# A minibinder against a SPOR domain

The target is a SPOR domain-containing protein from an unclassified Prosthecochloris.

Target sequence: MLENLRSRITKKSEKTVVEALLAEDGPKAAKLFLMQLENYPDPALDALSRMRLNAYREALGQNNTTADLSQTSGFILQFGSFGSYDNAREMADRIGTSIPVSIFRENGLHKIRSSNTFSSRREAERAAATLPFNSFVMEQR

Starting minibinder: SLSSSEEEERVEKLFKRYQEAYRRMLRKLKEAYKNATDPEEKRIYKRKINFLKQEAPNIEDAYKDGEKDPSELEEIFKDAMLEIGLLS

Predicted structure:
């Protein structure tokens, strides 16, 4: 099963989680799950990595709460990428009257994404269908 | 500097690859839209088509306005190609 996923993996987040799942010892696995969460956030994987990291911390007797780390994996809407922050802000203000959004600077662009996460792709697609703005559904980092 | 013409050539090649990825994905999505029988699938493909068409001017404007250096443009075009892949 994991080998099939390996042959299709192009994302660093997915590679990191697969290596964490294949790791033979807890400290190495925990470090890789933390690396995915900190360096390669991915909505499809973040909940898995948090769960595994919390389980490792509990096994060590570390005090933690899963509520503190609930950057929930899920789905979000991306409404566009802009070279100009002013253009992104103007569009984000318009969208914000319908749904909460934030602007993220990634790889030289300002990207507008929903602040809310959706628990499934279908739920996100339904939300997108109700909005008068073009978007696509992506897995949350 | 010695590498500036090489950077500009690399940027132009990446832009051409982005344009090809855009055209290929647009054709793929239009074919999928035409062939889909489920109304919800058709709506999803239509939204992806509309998003792709709206995104292209923003990417082209980032290149044309001359405000980005070659290294930043490479990041933009690579990212745009990766995002196109997410629409499949």

The structures and binding effects described here are predicted, not measured, and may be mistaken.

## Along the binder's second helix

The first trial, R47M/L86M, scores far below the starting design. Binder R47, on helix 2, forms a salt bridge with target E125, hydrogen-bonds to its backbone and lies against target A128 and A129. Binder L86, on helix 3, rests on target F136. The double mutant cannot be placed reliably on the target. Methionine lacks arginine's charge, but either mutation could be responsible.

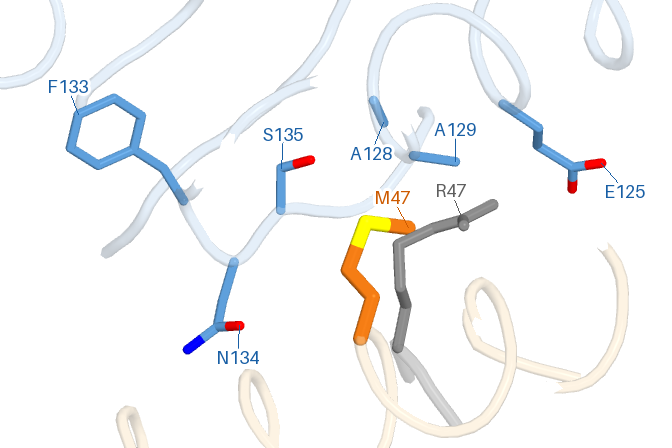
R47M near target E125, A128 and A129, with the old side chain gray, the new one orange and target residues blue. Each close-up shows one of several predicted models, with close polar atoms joined by dashes; the discussion ignores those that don't recur across predictions.

R47Q alone is also predicted to diminish binding greatly, again leaving no dependable model of the complex. Glutamine can donate hydrogen bonds, but it is shorter than arginine and neutral. This suggests that target E125 calls for a long, positively charged partner.

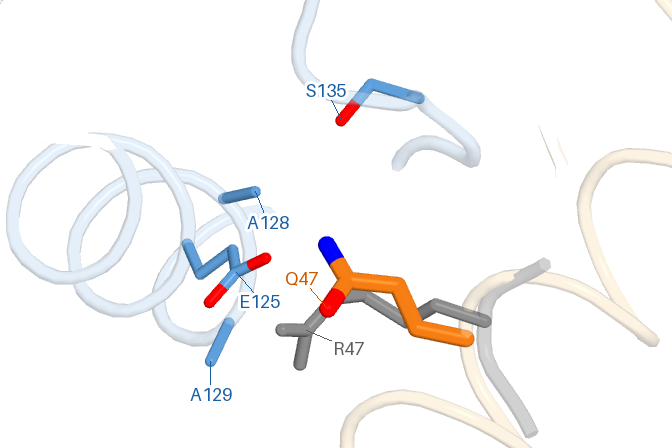
R47Q with target E125, A128, A129 and S135.

F51L brings a large predicted loss. The ring of binder F51, a turn further along helix 2, lies across target F79, G80, N134, S135 and F136. With leucine, the binder's placement becomes uncertain. Glycine has no side chain and can leave room for a flat ring to approach the backbone, a surface that branched leucine probably covers poorly.

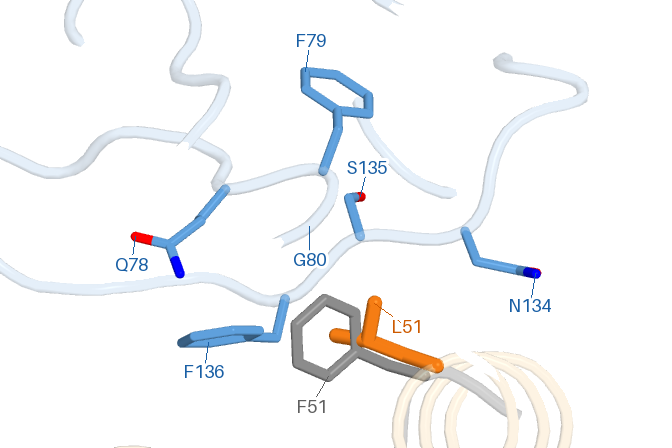
F51L with target F79, G80 and N134 to F136.

Q54Y/K68N scores far below the best design so far, which is still the starting one. Binder Q54 hydrogen-bonds to target N134, while K68, in the loop between helices 2 and 3, hydrogen-bonds to the backbone of target G83. A bulky ring and a short amide might each disrupt these bonds, but the variant yields no trustworthy arrangement to inspect.

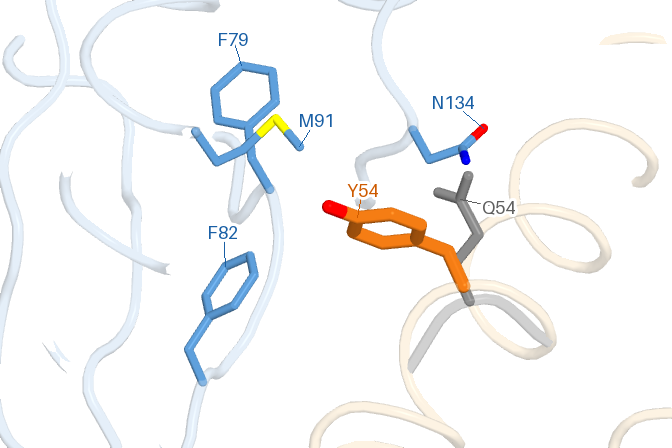
Q54Y with target F79, F82, M91 and N134.

For Q54K alone, the predicted loss is again large, and the binder finds no clear position. Glutamine's amide can both donate and accept hydrogen bonds, whereas lysine only donates and adds a charge. A neutral amide seems better matched to target N134.

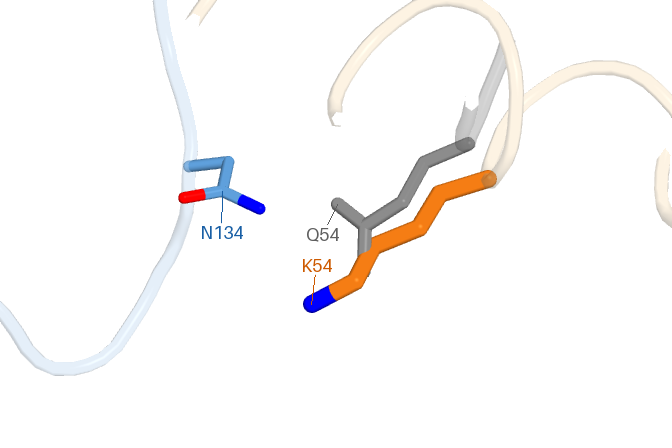
Q54K beside target N134.

F51M is predicted to diminish binding, though less severely than F51L. Methionine keeps contact with target F79, N134, S135 and F136 but loses G80. Its flexible chain may follow this surface better than leucine does, while still falling short of the aromatic ring.

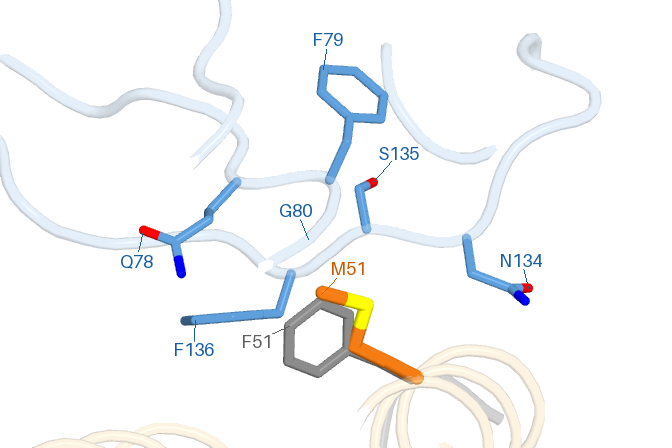
F51M with target F79, G80 and N134 to F136.

## Around target R105, S81 and N134

N50S/E72K scores below the best design so far. Binder position 50 only grazes target N134, before and after. On helix 3, however, the salt bridge from E72 to target R105 gives way to two positive charges side by side, and binder K68 is no longer close to that arginine. The charge reversal is the likelier cause, although it is not tested alone.

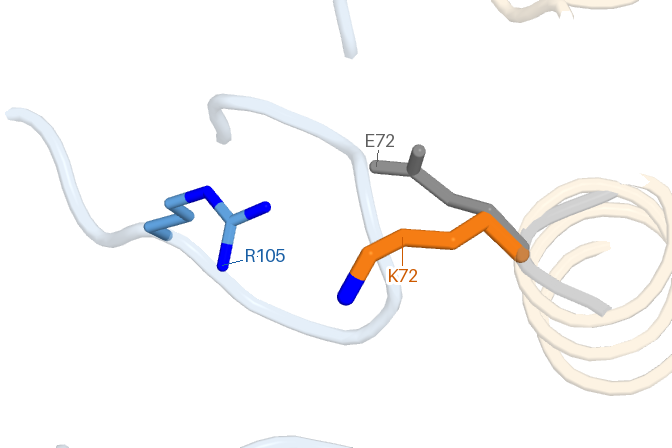
E72K beside target R105, with the old binder laid onto the new pose.

I59M gives a large predicted loss. Binder I59, on helix 2, makes only glancing contact with target L109, yet the methionine variant has no reliable fit. So small a contact does not explain the result; isoleucine may help support the binder's own fold.

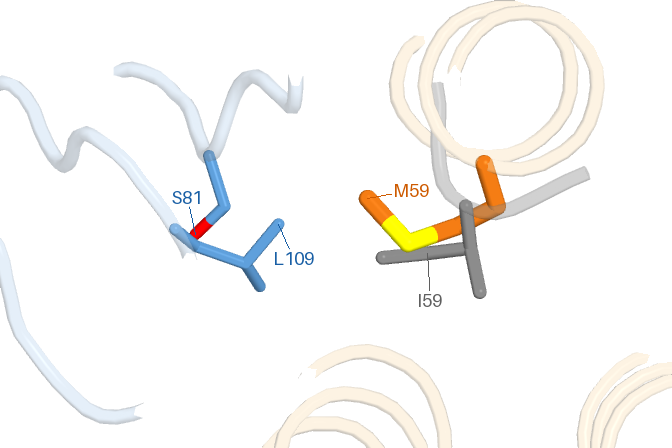
I59M with target S81 and L109.

Combining F51M/E55S is predicted to diminish binding sharply. Binder E55 lies against target G80 and S81 and hydrogen-bonds to both the side chain and the backbone of S81. F51M alone still gives a defined complex and this pair does not, so serine appears to add to the damage, perhaps because it cannot reach as far as glutamate.

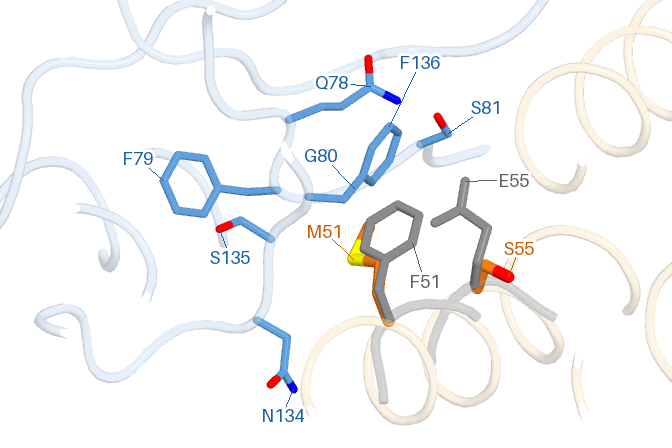
F51M/E55S with target F79 to S81 and N134 to F136.

R47K/L86P scores far below the best design so far, with no credible docking arrangement. Lysine keeps the charge facing target E125 but lacks arginine's broad hydrogen-bonding group. Proline could distort helix 3 where it meets target F136. The trial therefore leaves open whether lysine alone would serve.

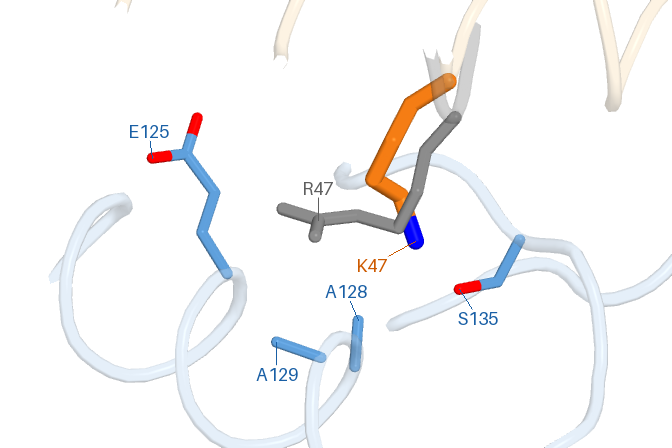
R47K with target E125, A128, A129 and S135.

E55N also produces a large predicted loss, and the model cannot settle on a placement. Asparagine is polar, but shorter than glutamate and uncharged. As with serine, the likely problem is a failure to reproduce the hydrogen bonds to target S81.

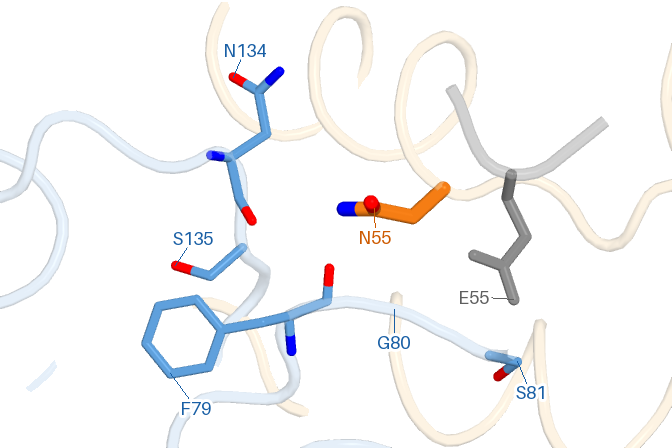
E55N with target G80, S81 and N134, the variant laid onto the earlier design's pose.

N50L scores about level with the best design so far and is not kept. Leucine, like asparagine, only brushes target N134. This helix 2 position seems peripheral enough to accept either a polar or a hydrophobic side chain.

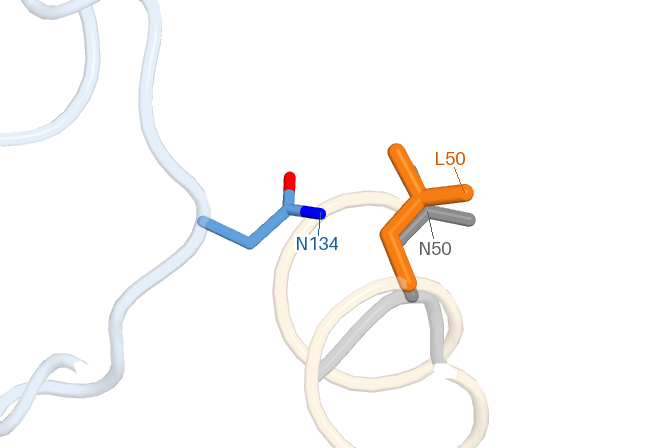
N50L beside target N134.

## Helix 3 against target N107 and F136

E75I/D79G is predicted to boost binding, and both mutations are carried forward. Binder E75 only skims target N107 and G108, whereas isoleucine sits firmly against N107. Glycine gives up D79's hydrogen bond to N107 and its salt bridge with target K111. Elsewhere, binder E83 gains a hydrogen bond to target S81, R47 loses its bond to the backbone of target E125, and K68 is no longer near target R105. Closer packing may outweigh the lost polar contacts, but neither mutation can be credited alone.

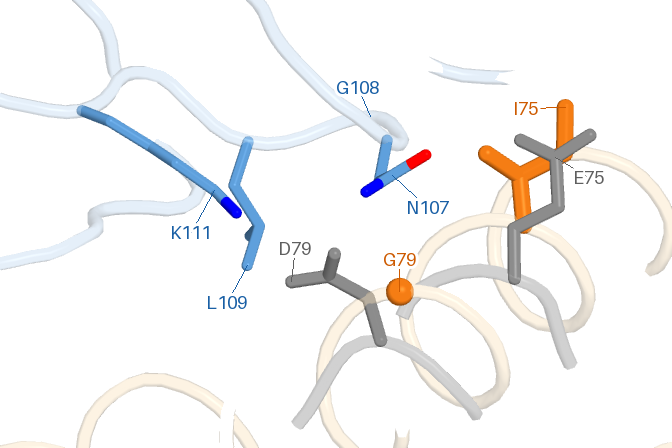
E75I/D79G with target N107, G108, L109 and K111.

On this new background, E40A/I76L gives a predicted loss. Alanine removes the faint contact between binder E40, on helix 2, and target E125. At position 76, isoleucine meets both target G108 and L109, while leucine reaches only L109. The altered branching may fit less snugly, though E40A could also contribute.

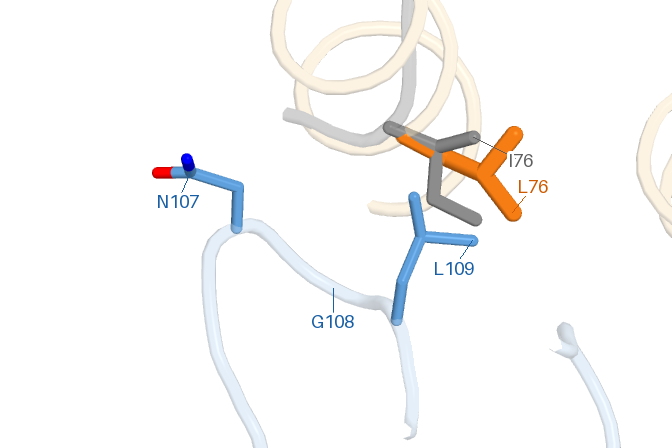
I76L with target N107, G108 and L109.

L87H scores below the best design so far. Histidine, at the end of helix 3, still rests against target F136, but a more polar ring may suit that hydrophobic partner less well than leucine. Although binder Q54 gains packing against target N134, I59 loses its packing against target L109, and E83 comes near the like-charged target E106.

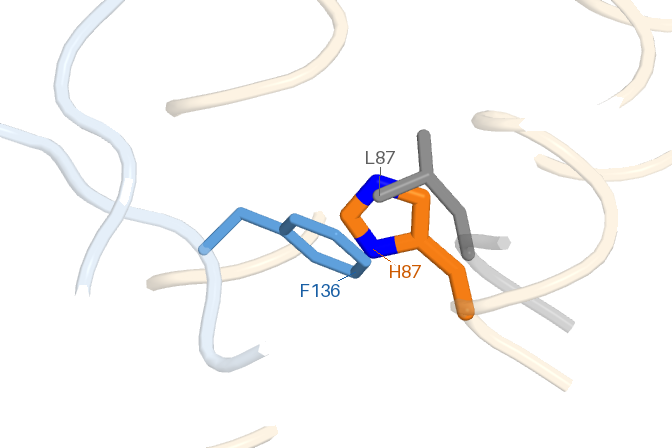
L87H beside target F136.

## Contacts with target S81, N107 and G83

I44L/E55D is predicted to diminish binding greatly. The binder shifts: L44 on helix 2 scarcely reaches target E125, which I44 lies against, and R47 loses contact with target A128. Aspartate keeps the backbone hydrogen bond to target S81 but loses the bond to its side chain. Together with the serine and asparagine variants, this suggests that position 55 needs length and that charge is not enough, although I44L may share the blame.

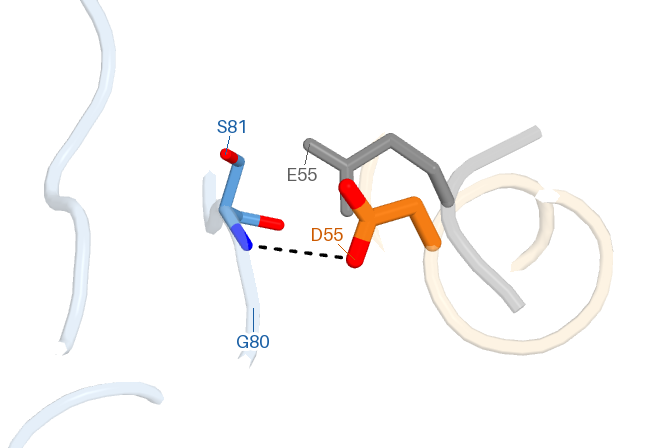
E55D with target G80 and S81.

I75Q brings a predicted loss. Glutamine makes only fleeting contact with target N107 and G108, much as the original glutamate does. With G79 unchanged, this trial shows that isoleucine is favored here, probably because its compact hydrophobic surface sits better against N107. Even a polar target residue can offer a packing surface.

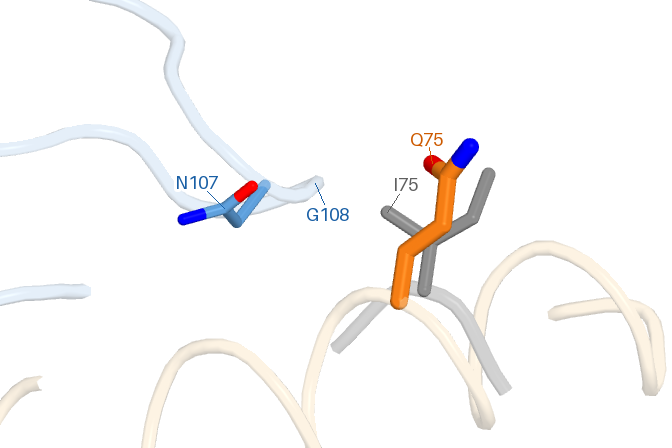
I75Q with target N107 and G108.

K68I scores far below the best design so far, and its placement is unresolved. In that design, the binder's K68 both touches target G83 and hydrogen-bonds to its backbone. Isoleucine cannot make such a bond with its side chain, and its branching may also restrict the binder's loop.

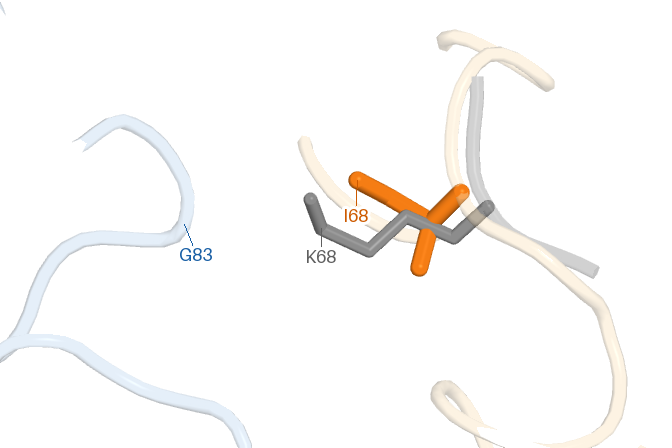
K68I near target G83, the variant laid onto the earlier design's pose.

A62V is predicted to boost binding and is kept. Alanine at this helix 2 position has no steady target contact, while valine lightly touches target G83 and L109. Binder E83 gains contact with target F136 but loses its hydrogen bond to target S81. Binder I59 and K68 lose their packing against target L109 and G83, respectively, and K68 again lies near target R105. Valine may fill a small gap, but these mixed changes do not clearly explain the gain.

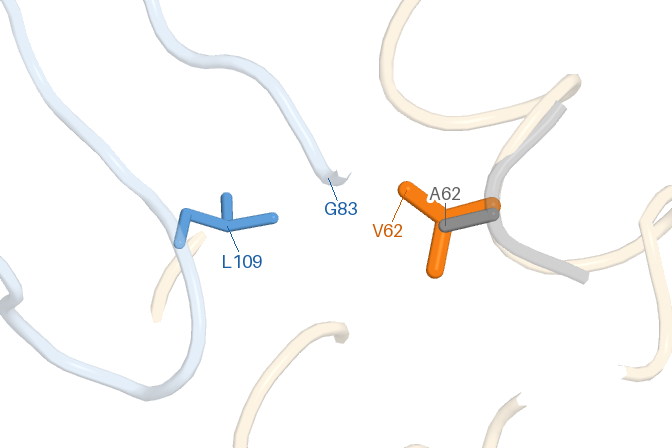
A62V with target G83 and L109.

## What this target wants from a binder

The best design overall carries A62V/E75I/D79G. It scores far above the starting design, and its interface is predicted with confidence.

Final minibinder: SLSSSEEEERVEKLFKRYQEAYRRMLRKLKEAYKNATDPEEKRIYKRKINFLKQEAPNIEDVYKDGEKDPSELEIIFKGAMLEIGLLS

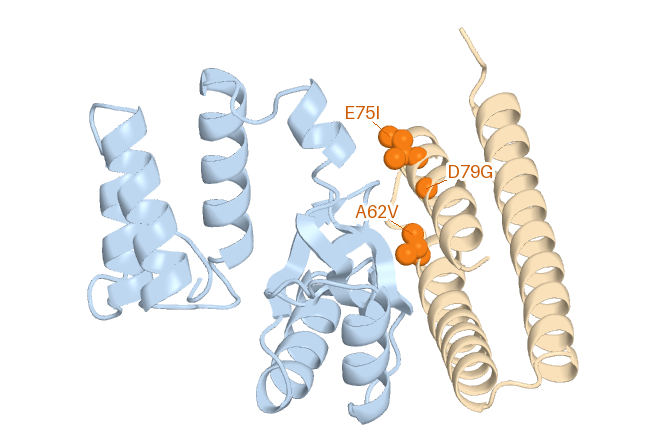
The final complex, with the target pale blue, the binder pale orange and side chains that differ from the start shown as orange spheres.

On binder helix 2, the predictions favor arginine at 47 for target E125 and an aromatic ring at 51 over target F79, G80 and F136. They also favor glutamine at 54 for target N134 and a full-length glutamate at 55 for target S81. Isoleucine at 59 and valine at 62 are preferred despite their light contacts, while position 50 tolerates leucine. In the loop, lysine at 68 is favored over isoleucine, even though its hydrogen bond to target G83 is absent from the final model.

On helix 3, the predictions favor isoleucine at 75 against target N107, with glycine tolerated at 79, and leucine at 87 against target F136. Binder E72 opposite target R105, I76 against target G108 and L109, and L86 against target F136 also look worth keeping, although they are changed only in pairs. Binder N58 and E83, never mutated, add polar contacts with target S81 and with target Q78 and K111, respectively.

The changes to avoid, by these predictions, are neutralizing position 47, removing the ring at 51, shortening 55, making 75 or 87 polar, and placing a positive charge at 54 or, probably, at 72.